The binder, a nanobody of 125 residues, covers a mostly helical surface where greasy side chains sit among acidic ones. The target is a methylphosphotriester-DNA--protein-cysteine methyltransferase family protein from Clostridium, and the sequence shown may be one domain of it. Every structure and outcome described here is computed; none has been measured in an experiment.

Target sequence: MILKEEEKWDGVINNDENYDGLFYYGVKTTGIVCKPSCKSKEPLRDNVMFFNSFEEAVDKGFRPCKRCRPDLLTFNPIDELAFKIKELFDSYYSSNIELEEKLNGLGVSQNHMIKVFSDKFGITPVKYINALRIEKALALLENTDDTVINIAFLCGFESTSNFYGFFKKQIGITPSEYRSRL

Starting nanobody: QVQLVESGGGLVQAGGSLRLSCAASGRTFRVFTMGWFRQAPGKEREFVAAINENLGLTYYADSVKGRFTISRDNAKNTVYLQMNSLKPEDTAVYYCAARRSLLVFDFREGNIDYWGQGTQVTVSS

A model of the two together, with the target as the first chain:
């Protein structure tokens, strides 16, 4: 906890959503815990306790406010979309056909998808998908006897030449060299 | 099968700088996300910084942003933590950590595969 109680109190009386998730407050007279931005009637300062987490407040016997629902994660629609896109990448990275089909099902343009993902995660979809493919390749090289050619296709690479080049760029050695060092 | 050896710790006055190094041996260095944790006396070990060069991402704890810089030298199998503008609250044992994954967005104590022995950093007033 790095916030002083004065700053927390100012956040509560101003209903400041910038503090949501950084601390919670409980009203001793009601036994209710709220997030700082709660629109409920301002409590008396003497009746307020502060908590670092919702769980801490529950452990002390407080229950969640039904108006502000400090027990729920607050997502905006853009964050929800970003996580859905990531789930599709995580599940379908090795098949361009399946991935394109699933992404089209989201009903958003490719440019919008790229922006939403990049803004949320700090990395482009292409870089992320390639990292997933290399991670799968490492696992297959370690745990199976599959040929490097088969591993390339299983990971979604279009050619063995592209796979070798990309793998060596990322890992510093060829897939065969990686396997021989295991 | 990976060994991590930290160096560069020591005593420094507030406002000073130190550079920590972590040399890795054993398996191929590039398959790891590398990072640093620290543990102050009487406190839990906490995340400091991590670097995933393959994703082009670096991560910092809020308490060190702008003051600390993580980097890596793949040719030397070494990760560095440049610590500037040091404060007494930075006093801790600093641990090098490695996770065998290229897909790390959260570098948590519970998902670390290899730990170094730690190096002491003491920042005096």
């Amino acid at each position: 906890m790095i916030l002083k109680e004065e700053e927390k109190w100012d956040g509560v009386i101003n209903n400041d959503e910038n503090y949501d998730g950084l601390f919670y407050y409980g009203v001793k007279t009601t036994g209710i815990v709220c997030k700082p931005s709660c629109k409920s009637k301002e409590p008396l300062r003497d009746n307020v306790m502060f908590f670092n987490s919702f769980e801490e407040a529950v452990d002390k016997g407080f229950r969640p406010c039904k108006r502000c629902r400090p027990d729920l994660l607050t997502f905006n629609p853009i964050d929800e979309l970003a996580f859905k896109i990531k789930e599709l990448f995580d599940s379908y990275y090795s098949s361009n056909i399946e991935l394109e089909e699933k992404l089209n099902g989201l009903g958003v343009s490719q440019n919008h998808m790229i922006k939403v993902f990049s803004d949320k995660f700090g990395i482009t979809p292409v870089k992320y998908i390639n990292a997933l493919r290399i991670e799968k390749a490492l696992a297959l090289l370690e745990n199976t006897d599959d040929t490097v050619i088969n591993i390339a296709f299983l990971c979604g690479f279009e050619s063995t030449s592209n796979f070798y080049g990309f793998f060596k760029k990322q890992i510093g050695i060829t897939p065969s060299e990686y396997r021989s060092r295991l | 099968q990976v060994q991590l050896v930290e160096s560069g710790g020591g005593l420094v006055q507030a406002g000073g700088s130190l550079r920590l190094s972590c040399a890795a041996s054993g398996r191929t260095f590039r398959v790891f996300t590398m990072g640093w944790f620290r543990q102050a006396p009487g406190k839990e070990r906490e995340f400091v910084a991590a670097i995933n060069e393959n994703l082009g991402l670096t991560y910092y704890a809020d308490s060190v942003k702008g003051r600390f810089t993580i980097s890596r030298d793949n040719a030397k199998n070494t990760v560095y933590l440049q610590m500037n503008s040091l404060k007494p609250e930075d006093t801790a044992v600093y641990y090098c950590a490695a996770r065998r994954s290229l897909l790390v967005f959260d570098f948590r104590e519970g998902n670390i595969d290899y730990w170094g022995q730690g190096t002491q950093v003491t920042v005096s007033s």

Residues are numbered sequentially along each chain, not by an antibody scheme. In the starting model, binder residues V31 (CDR1), L102 and L103 (both CDR3) lie against a greasy strip of the target that includes A131, I134 and L138. Binder L55 (CDR2) reaches target I123 and A131, and binder F105 (CDR3) meets target F121 and Y128. Around the grease, binder R27 and R100 form salt bridges with target acids: R27 with E142, R100 with both E135 and E142.

## V31R + L55Y

What happens when V31 in CDR1 becomes arginine and L55 in CDR2 becomes tyrosine?

The mutant comes out far behind in the prediction, so the starting design remains the best design so far. V31 had rested on target L138, I171 and Y178, and L55 on I123 and A131. The model cannot place the mutant reliably, so its new contacts are unknown. Arginine's charge probably suits the greasy spot under V31 poorly, but the two edits are not separated.

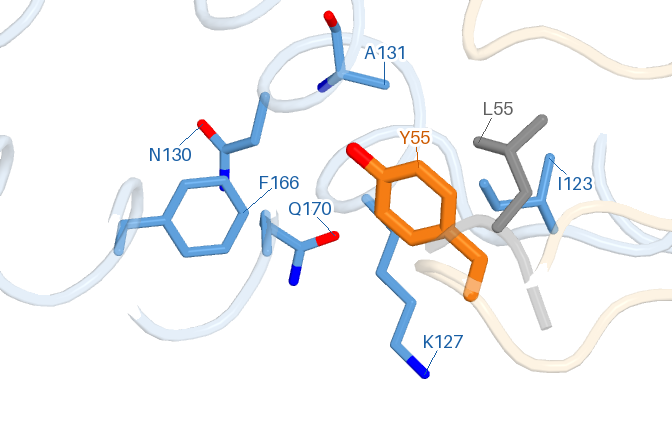
Close-up of the L55Y edit, with the old side chain in gray, the new one in orange and target residues including I123, A131 and Q170 in blue. Here and below, any dashes link polar atoms that lie close in one sampled model; a bond that most other predictions lack is treated as absent in the text.

## R100K + L103Y

Both edits fall in CDR3: arginine to lysine at 100, leucine to tyrosine at 103. Does the mutant gain or lose?

Neither: it is predicted to be harmless, roughly level with the best design so far, which stays in place. K100 keeps its positive charge but only brushes target E135, giving up salt bridges with E135 and E142. Y103 still lies on A131, L132 and E135, and its side chain hydrogen-bonds to the backbone of A131 and L132. The binder also shifts, and R30 picks up a salt bridge with E142. Gains and losses may simply offset each other.

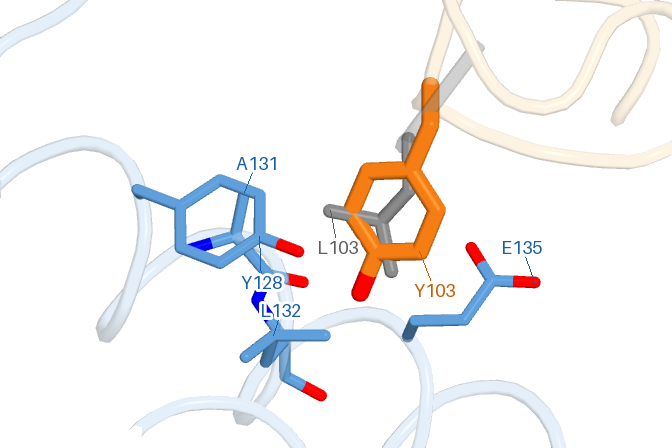
Close-up of the L103Y edit with target residues Y128, A131, L132 and E135.

## Y59W + S101G

How does the design respond when Y59 in CDR2 becomes tryptophan and S101 in CDR3 becomes glycine?

This mutant outperforms the best design so far in silico and replaces it. Y59 had no steady contact with the target, whereas W59 lies against F121, plausibly because a large aromatic ring suits another aromatic. Position 101 merely grazes E135 before and after. Elsewhere, binder R99 gains a salt bridge with E135, L57 reaches I123, and L55 trades I123 for Q170. The credit belongs to the pair.

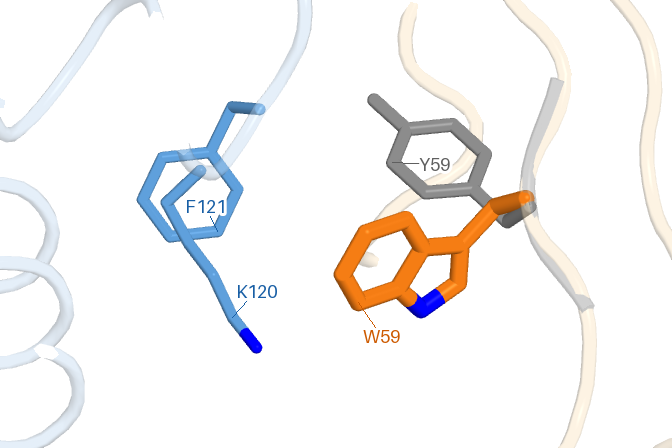
Close-up of the Y59W edit, the old binder laid onto the new pose, with target residues K120 and F121.

## F29Y + R30F + E109A

Two edits sit in CDR1, F29Y and R30F, and one in CDR3, E109A. Is the trio helpful or harmful?

It is predicted to be helpful, and the mutant becomes the best design so far. R30 had no steady contact; F30 now lies on target Y178, R181 and L182. Y29 moves from Y178 to R181, and position 109 touches nothing in either version. The mutant does lose a salt bridge between binder D106 and target K86. Added greasy and aromatic contact from CDR1 may outweigh that loss, though no single edit can claim the result.

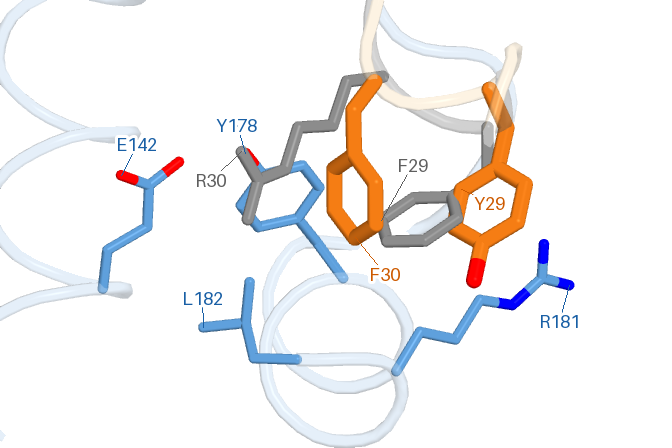
Close-up of the R30F and F29Y edits with target residues E142, Y178, R181 and L182.

## F30R + F105W

Suppose F30 in CDR1 turns back to arginine while F105 in CDR3 becomes tryptophan. Where does the mutant land?

It underperforms the best design so far in silico, by a plain margin, and is not carried forward. R30 makes only glancing contact with E142, Y178 and L182, where F30 had been firmly seated on Y178, R181 and L182. One likely cost is placing a positive charge near target R181, also positive. W105 keeps F121 and Y128, gains I123 and loses K86, so its own effect is unclear here.

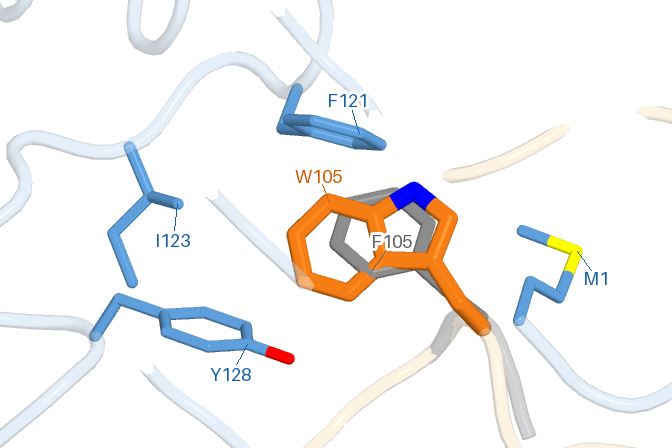
Close-up of the F105W edit, the old binder laid onto the new pose, with target residues including F121, I123 and Y128.

## L102H + F105W

The same tryptophan at 105 now arrives with histidine in place of L102, also in CDR3. Does this partner suit it better?

The mutant is predicted to be strongly harmful, and the best design so far holds. L102 had lain on target A131, I134 and E135, with its backbone hydrogen-bonded to E135; F105 had covered K86, F121 and Y128. No trustworthy placement emerges for the mutant. Histidine is more polar than leucine, which may fit poorly beside A131 and I134, but the pair is not split.

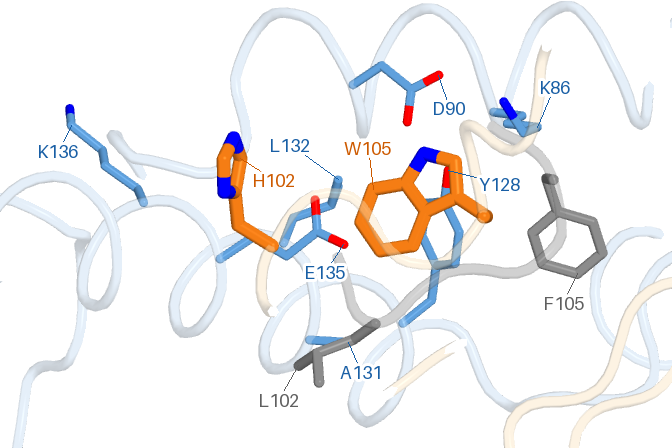
Close-up of the F105W and L102H edits, the mutant laid onto the earlier design's pose, with target residues including K86, Y128, A131 and E135.

## M34D + F105W

W105 appears again, now alongside aspartate at M34 in CDR1. What does the prediction say?

The mutant comes out ahead and becomes the best design so far. W105 holds on to all of F105's partners, K86, F121 and Y128, and adds I123; its larger aromatic surface is a plausible reason. Position 34 has no steady contact in either version, so the interface does not show what D34 contributes. Nearby, V31 gains L138 and I171, while R27 loses a hydrogen bond to the backbone of R181.

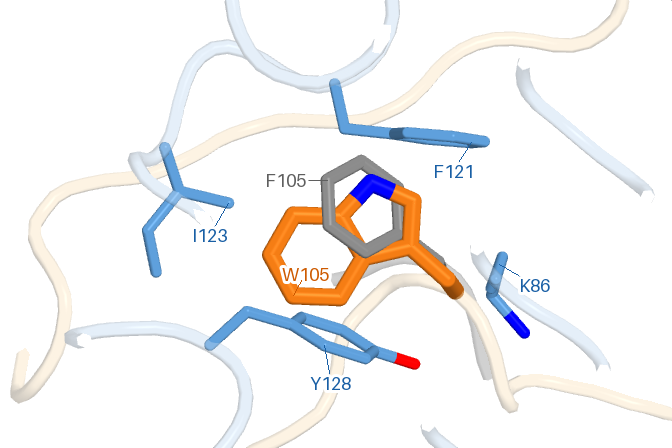
Close-up of the F105W edit with target residues K86, F121, I123 and Y128.

## N52Q + L102H

N52 in CDR2 becomes glutamine, and L102 in CDR3 becomes histidine. Is the best design so far improved?

No: the mutant falls far behind in the prediction and is dropped. N52 had no steady contact with the target, while L102 had lain on A131 and I134 and hydrogen-bonded to E135 through its backbone. The mutant's own position remains uncertain. The polar ring in a greasy spot is again a reasonable suspect, though not an isolated one.

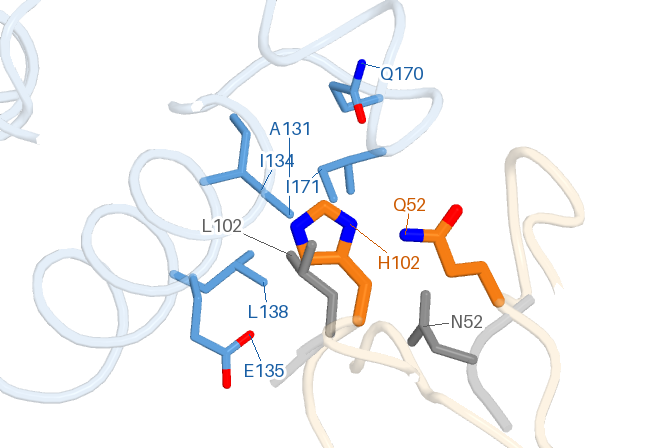
Close-up of the L102H and N52Q edits with target residues including A131, I134, E135 and Q170.

## L102H + V104I

Histidine at 102 returns, this time with isoleucine at V104, also in CDR3. Does the company change the result?

It does not: the mutant underperforms in silico by a large margin, leaving the best design so far untouched. V104 had no steady contact, and swapping it for isoleucine keeps the residue greasy. The model again offers no dependable pose. Histidine at 102 has now come out far behind beside three different partners, which strengthens the suspicion against it without proving it.

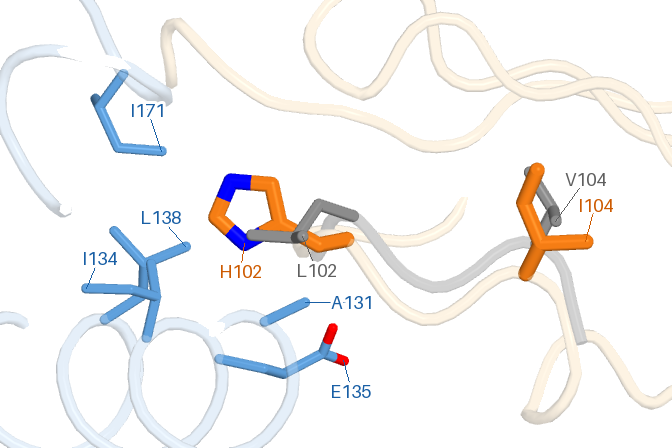
Close-up of the L102H and V104I edits, the mutant laid onto the earlier design's pose, with target residues including A131, I134, E135 and L138.

## R99I + D106L

Here two charged CDR3 residues become greasy: R99 to isoleucine and D106 to leucine. Can the interface spare the charges?

The prediction says no, with the mutant far behind and the best design so far retained. R99 had formed a salt bridge with target E135, and D106 one with K86, although D106 also sits close to the like-charged D90. Neither new side chain can form a salt bridge, which probably contributes to the drop. How the mutant would sit is unresolved, and so is each edit's share.

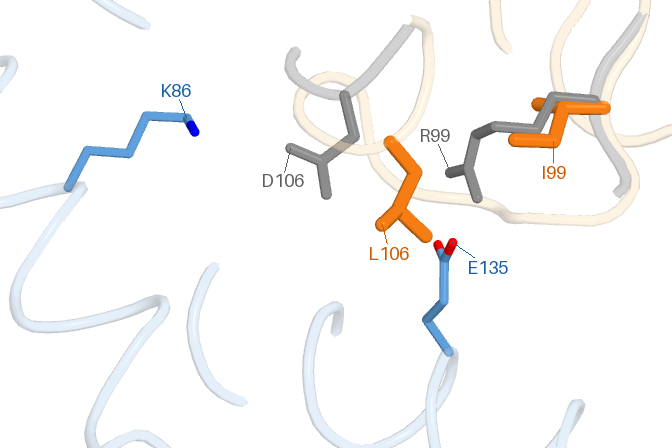
Close-up of the D106L and R99I edits, the mutant laid onto the earlier design's pose, with target residues K86 and E135.

## L57F + L103Y

L57 in CDR2 becomes phenylalanine, and L103 in CDR3 becomes tyrosine. Is there room for two aromatic rings?

The mutant is predicted to be very harmful, and the best design so far stands. L57 had rested on I123; L103 had covered A131 and E135, its backbone hydrogen-bonded to E135. Both new side chains are bulkier, so crowding is possible, but without a reliable pose it cannot be checked. Tyrosine at 103 was level in an earlier background with another partner, so it cannot be blamed outright.

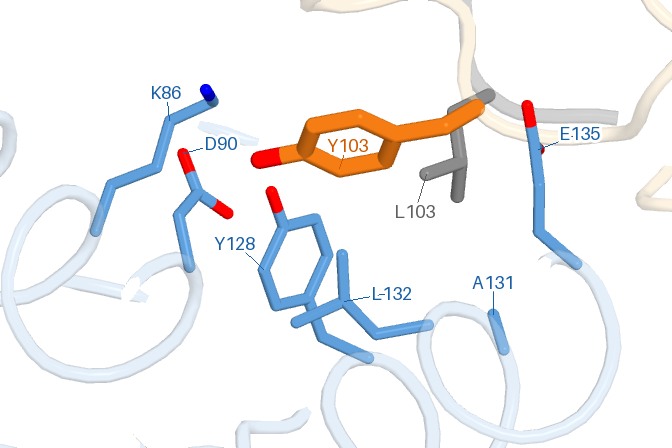
Close-up of the L103Y edit, the mutant laid onto the earlier design's pose, with target residues including Y128, A131, L132 and E135.

## Y29T + R99T + W105L

Three residues shrink at once: Y29 in CDR1 and R99 in CDR3 become threonine, and W105 in CDR3 becomes leucine. How much does the design depend on them?

Heavily as a group, it seems: the mutant comes out far behind in the prediction, and the best design so far is kept. Y29 had lain on R181, R99 had paired with E135, and W105 had spanned K86, F121, I123 and Y128. Losing two aromatics and a charge probably weakens the contact, though the mutant has no settled pose to confirm it.

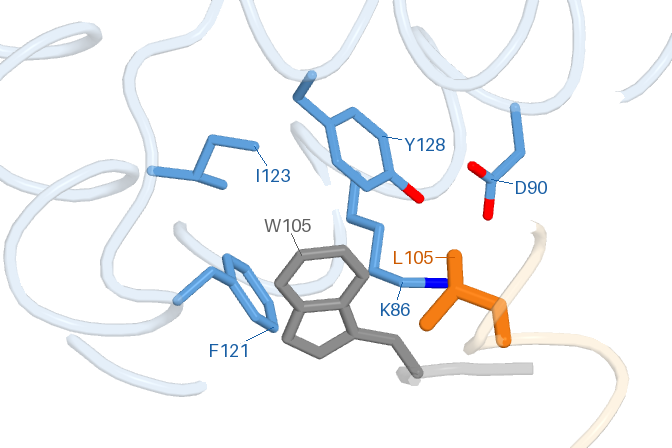
Close-up of the W105L edit, the mutant laid onto the earlier design's pose, with target residues including K86, F121, I123 and Y128.

## W59Y + L103P

W59 in CDR2 returns to tyrosine, and L103 in CDR3 becomes proline. Does the design tolerate the pair?

It underperforms badly in silico, so the best design so far remains. W59 had covered target K120 and F121, while L103 had touched A131 and E135 and used its backbone to hydrogen-bond E135. Proline restricts the backbone, which may disturb that bond. The mutant's placement is too uncertain to show whether it does, or how much W59Y matters.

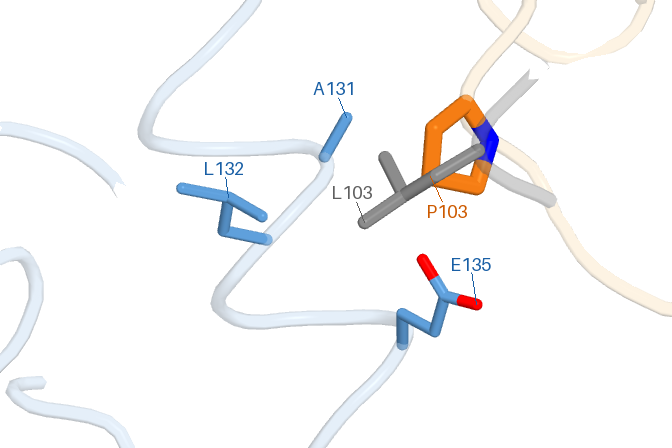
Close-up of the L103P edit with target residues A131, L132 and E135.

## L55W + L103I

L55 in CDR2 becomes tryptophan, and L103 in CDR3 becomes isoleucine. Both sites stay greasy; is that enough?

Apparently not, as the mutant is predicted to be strongly harmful and the best design so far is unchanged. L55 and L103 had both touched target A131. Isoleucine matches leucine in size and greasiness, so those properties alone do not explain the drop. Tryptophan's bulk may be the problem at 55, but the model gives no firm pose by which to judge.

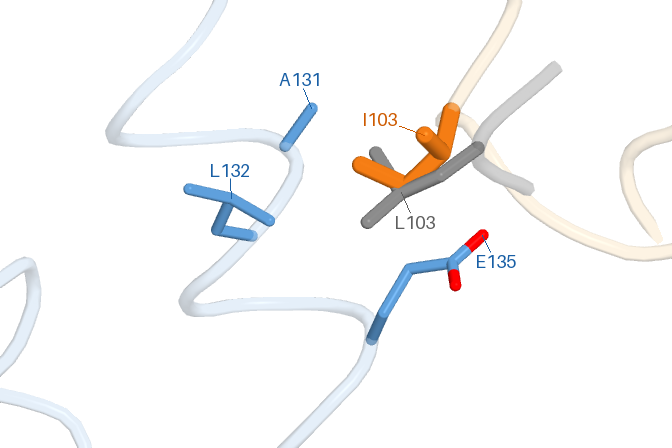
Close-up of the L103I edit with target residues A131, L132 and E135.

## F30D + L55H + L103I

Now F30 in CDR1 becomes aspartate, L55 in CDR2 histidine, and L103 in CDR3 isoleucine. What follows?

A large loss in the prediction, with the best design so far carried on. F30 had lain on target E142 and L182, so aspartate would bring a negative charge near an acid, a likely source of repulsion. L55 had rested on A131, and L103 on A131 and E135. The mutant's actual contacts cannot be read with confidence, and three edits share the blame.

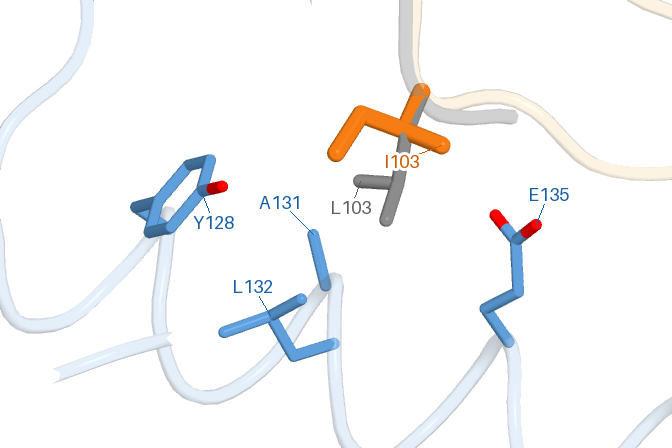
Close-up of the L103I edit, the mutant laid onto the earlier design's pose, with target residues Y128, A131, L132 and E135.

## L57V + L103K

L57 in CDR2 is trimmed to valine, and L103 in CDR3 becomes lysine, whose charge is opposite to that of nearby E135. Does that help?

No, the mutant comes out far behind, and the best design so far stays. This time the pose is readable. V57 still rests on I123. K103 stays against E135 but loses A131 and the backbone hydrogen bond, perhaps because a charged chain suits the greasy side of this spot poorly. The D106 salt bridge with K86 also disappears, and W105 swaps F121 for A131.

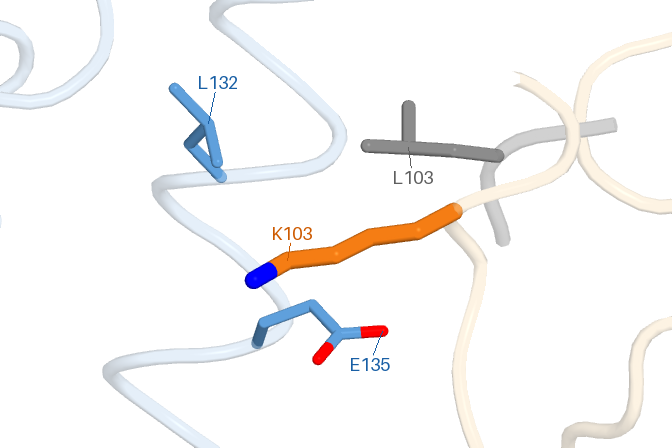
Close-up of the L103K edit, the old binder laid onto the new pose, with target residues L132 and E135.

## L55R + L57G

Both edits lie in CDR2: L55 becomes arginine and L57 becomes glycine. Can the loop do without its two leucines?

The prediction is strongly against it, and the best design so far is retained. L55 had lain on A131 and L57 on I123. Glycine has no side chain to cover I123, and arginine brings charge to a greasy contact; together these probably cost the mutant its footing. No reliable pose is available to divide the loss between them.

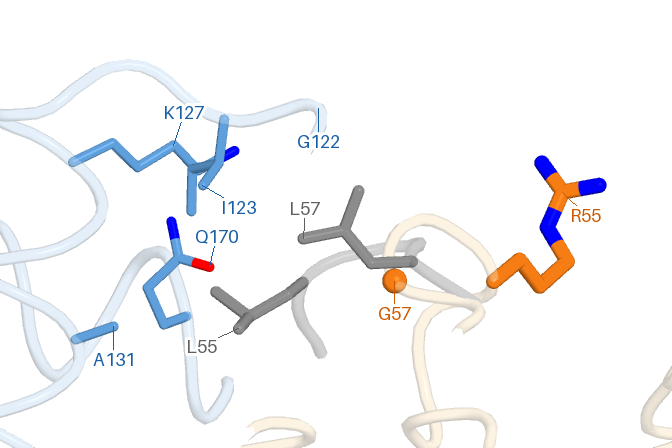
Close-up of the L55R and L57G edits, the mutant laid onto the earlier design's pose, with target residues including I123, A131 and Q170.

## Y29A + L103Y

Y29 in CDR1 shrinks to alanine while L103 in CDR3 becomes tyrosine. Which way does the balance tip?

Far behind: the mutant is predicted to be very harmful and is not adopted. A29 loses R181 and only skims Y178, as expected of so small a side chain. Y103 does find partners, lying on Y128, L132 and E135 and hydrogen-bonding to E135. Yet L102 loses its backbone hydrogen bond to E135, and D106 its salt bridge with K86. New contacts at one position do not guarantee a better prediction.

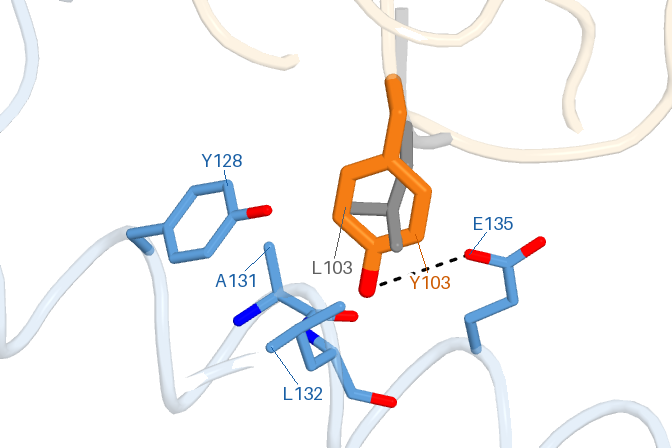
Close-up of the L103Y edit with target residues Y128, A131, L132 and E135.

## What the surface asks for

The overall best is the mutant that added M34D + F105W to the earlier Y59W + S101G and F29Y + R30F + E109A. It comes out far ahead of the starting design in the prediction, and its modelled interface is moderately confident.

Best design: QVQLVESGGGLVQAGGSLRLSCAASGRTYFVFTDGWFRQAPGKEREFVAAINENLGLTWYADSVKGRFTISRDNAKNTVYLQMNSLKPEDTAVYYCAARRGLLVWDFRAGNIDYWGQGTQVTVSS

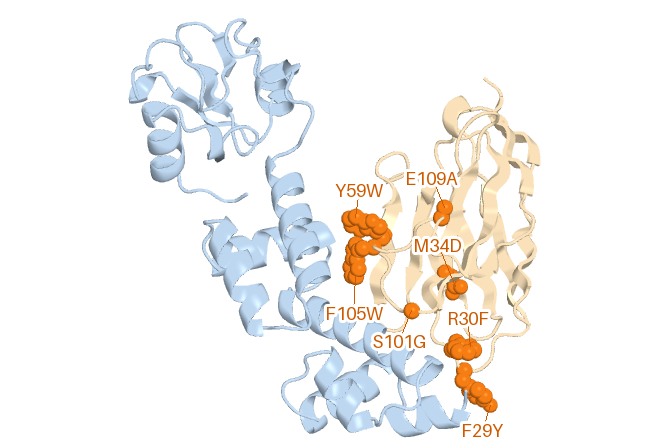
The whole final complex, with the target in pale blue, the binder in pale orange and the side chains that differ from the start as orange spheres.

The predictions favor a greasy and aromatic core with a few well-placed charges. In CDR3, leucine is favored at 102, facing A131 and I134; histidine there fails beside every partner tried. Leucine is also the safest choice at 103. Tyrosine was level once, but it and the isoleucine, proline and lysine edits later fell far behind, always in combination, and size or greasiness alone does not explain why.

Large aromatics look right at 105, over F121, I123 and Y128, and at 59, over K120 and F121. In CDR1, phenylalanine at 30 and tyrosine at 29 belong to a winning trio, and mutants that place a charge at 30 or a small side chain at 29 do worse. In CDR2, leucines at 55 and 57 cover A131 and I123, and no mutant that replaces either comes out ahead.

For charge, an arginine at 99 to pair with E135 is favored. An aspartate at 106 can pair with K86, but its value is less certain, because one winning mutant lost that bridge. The main things to avoid are polar or charged side chains against the greasy strip, and negative charge near E142. Most of these edits were tested together, so each lesson is a computed tendency, not a settled rule.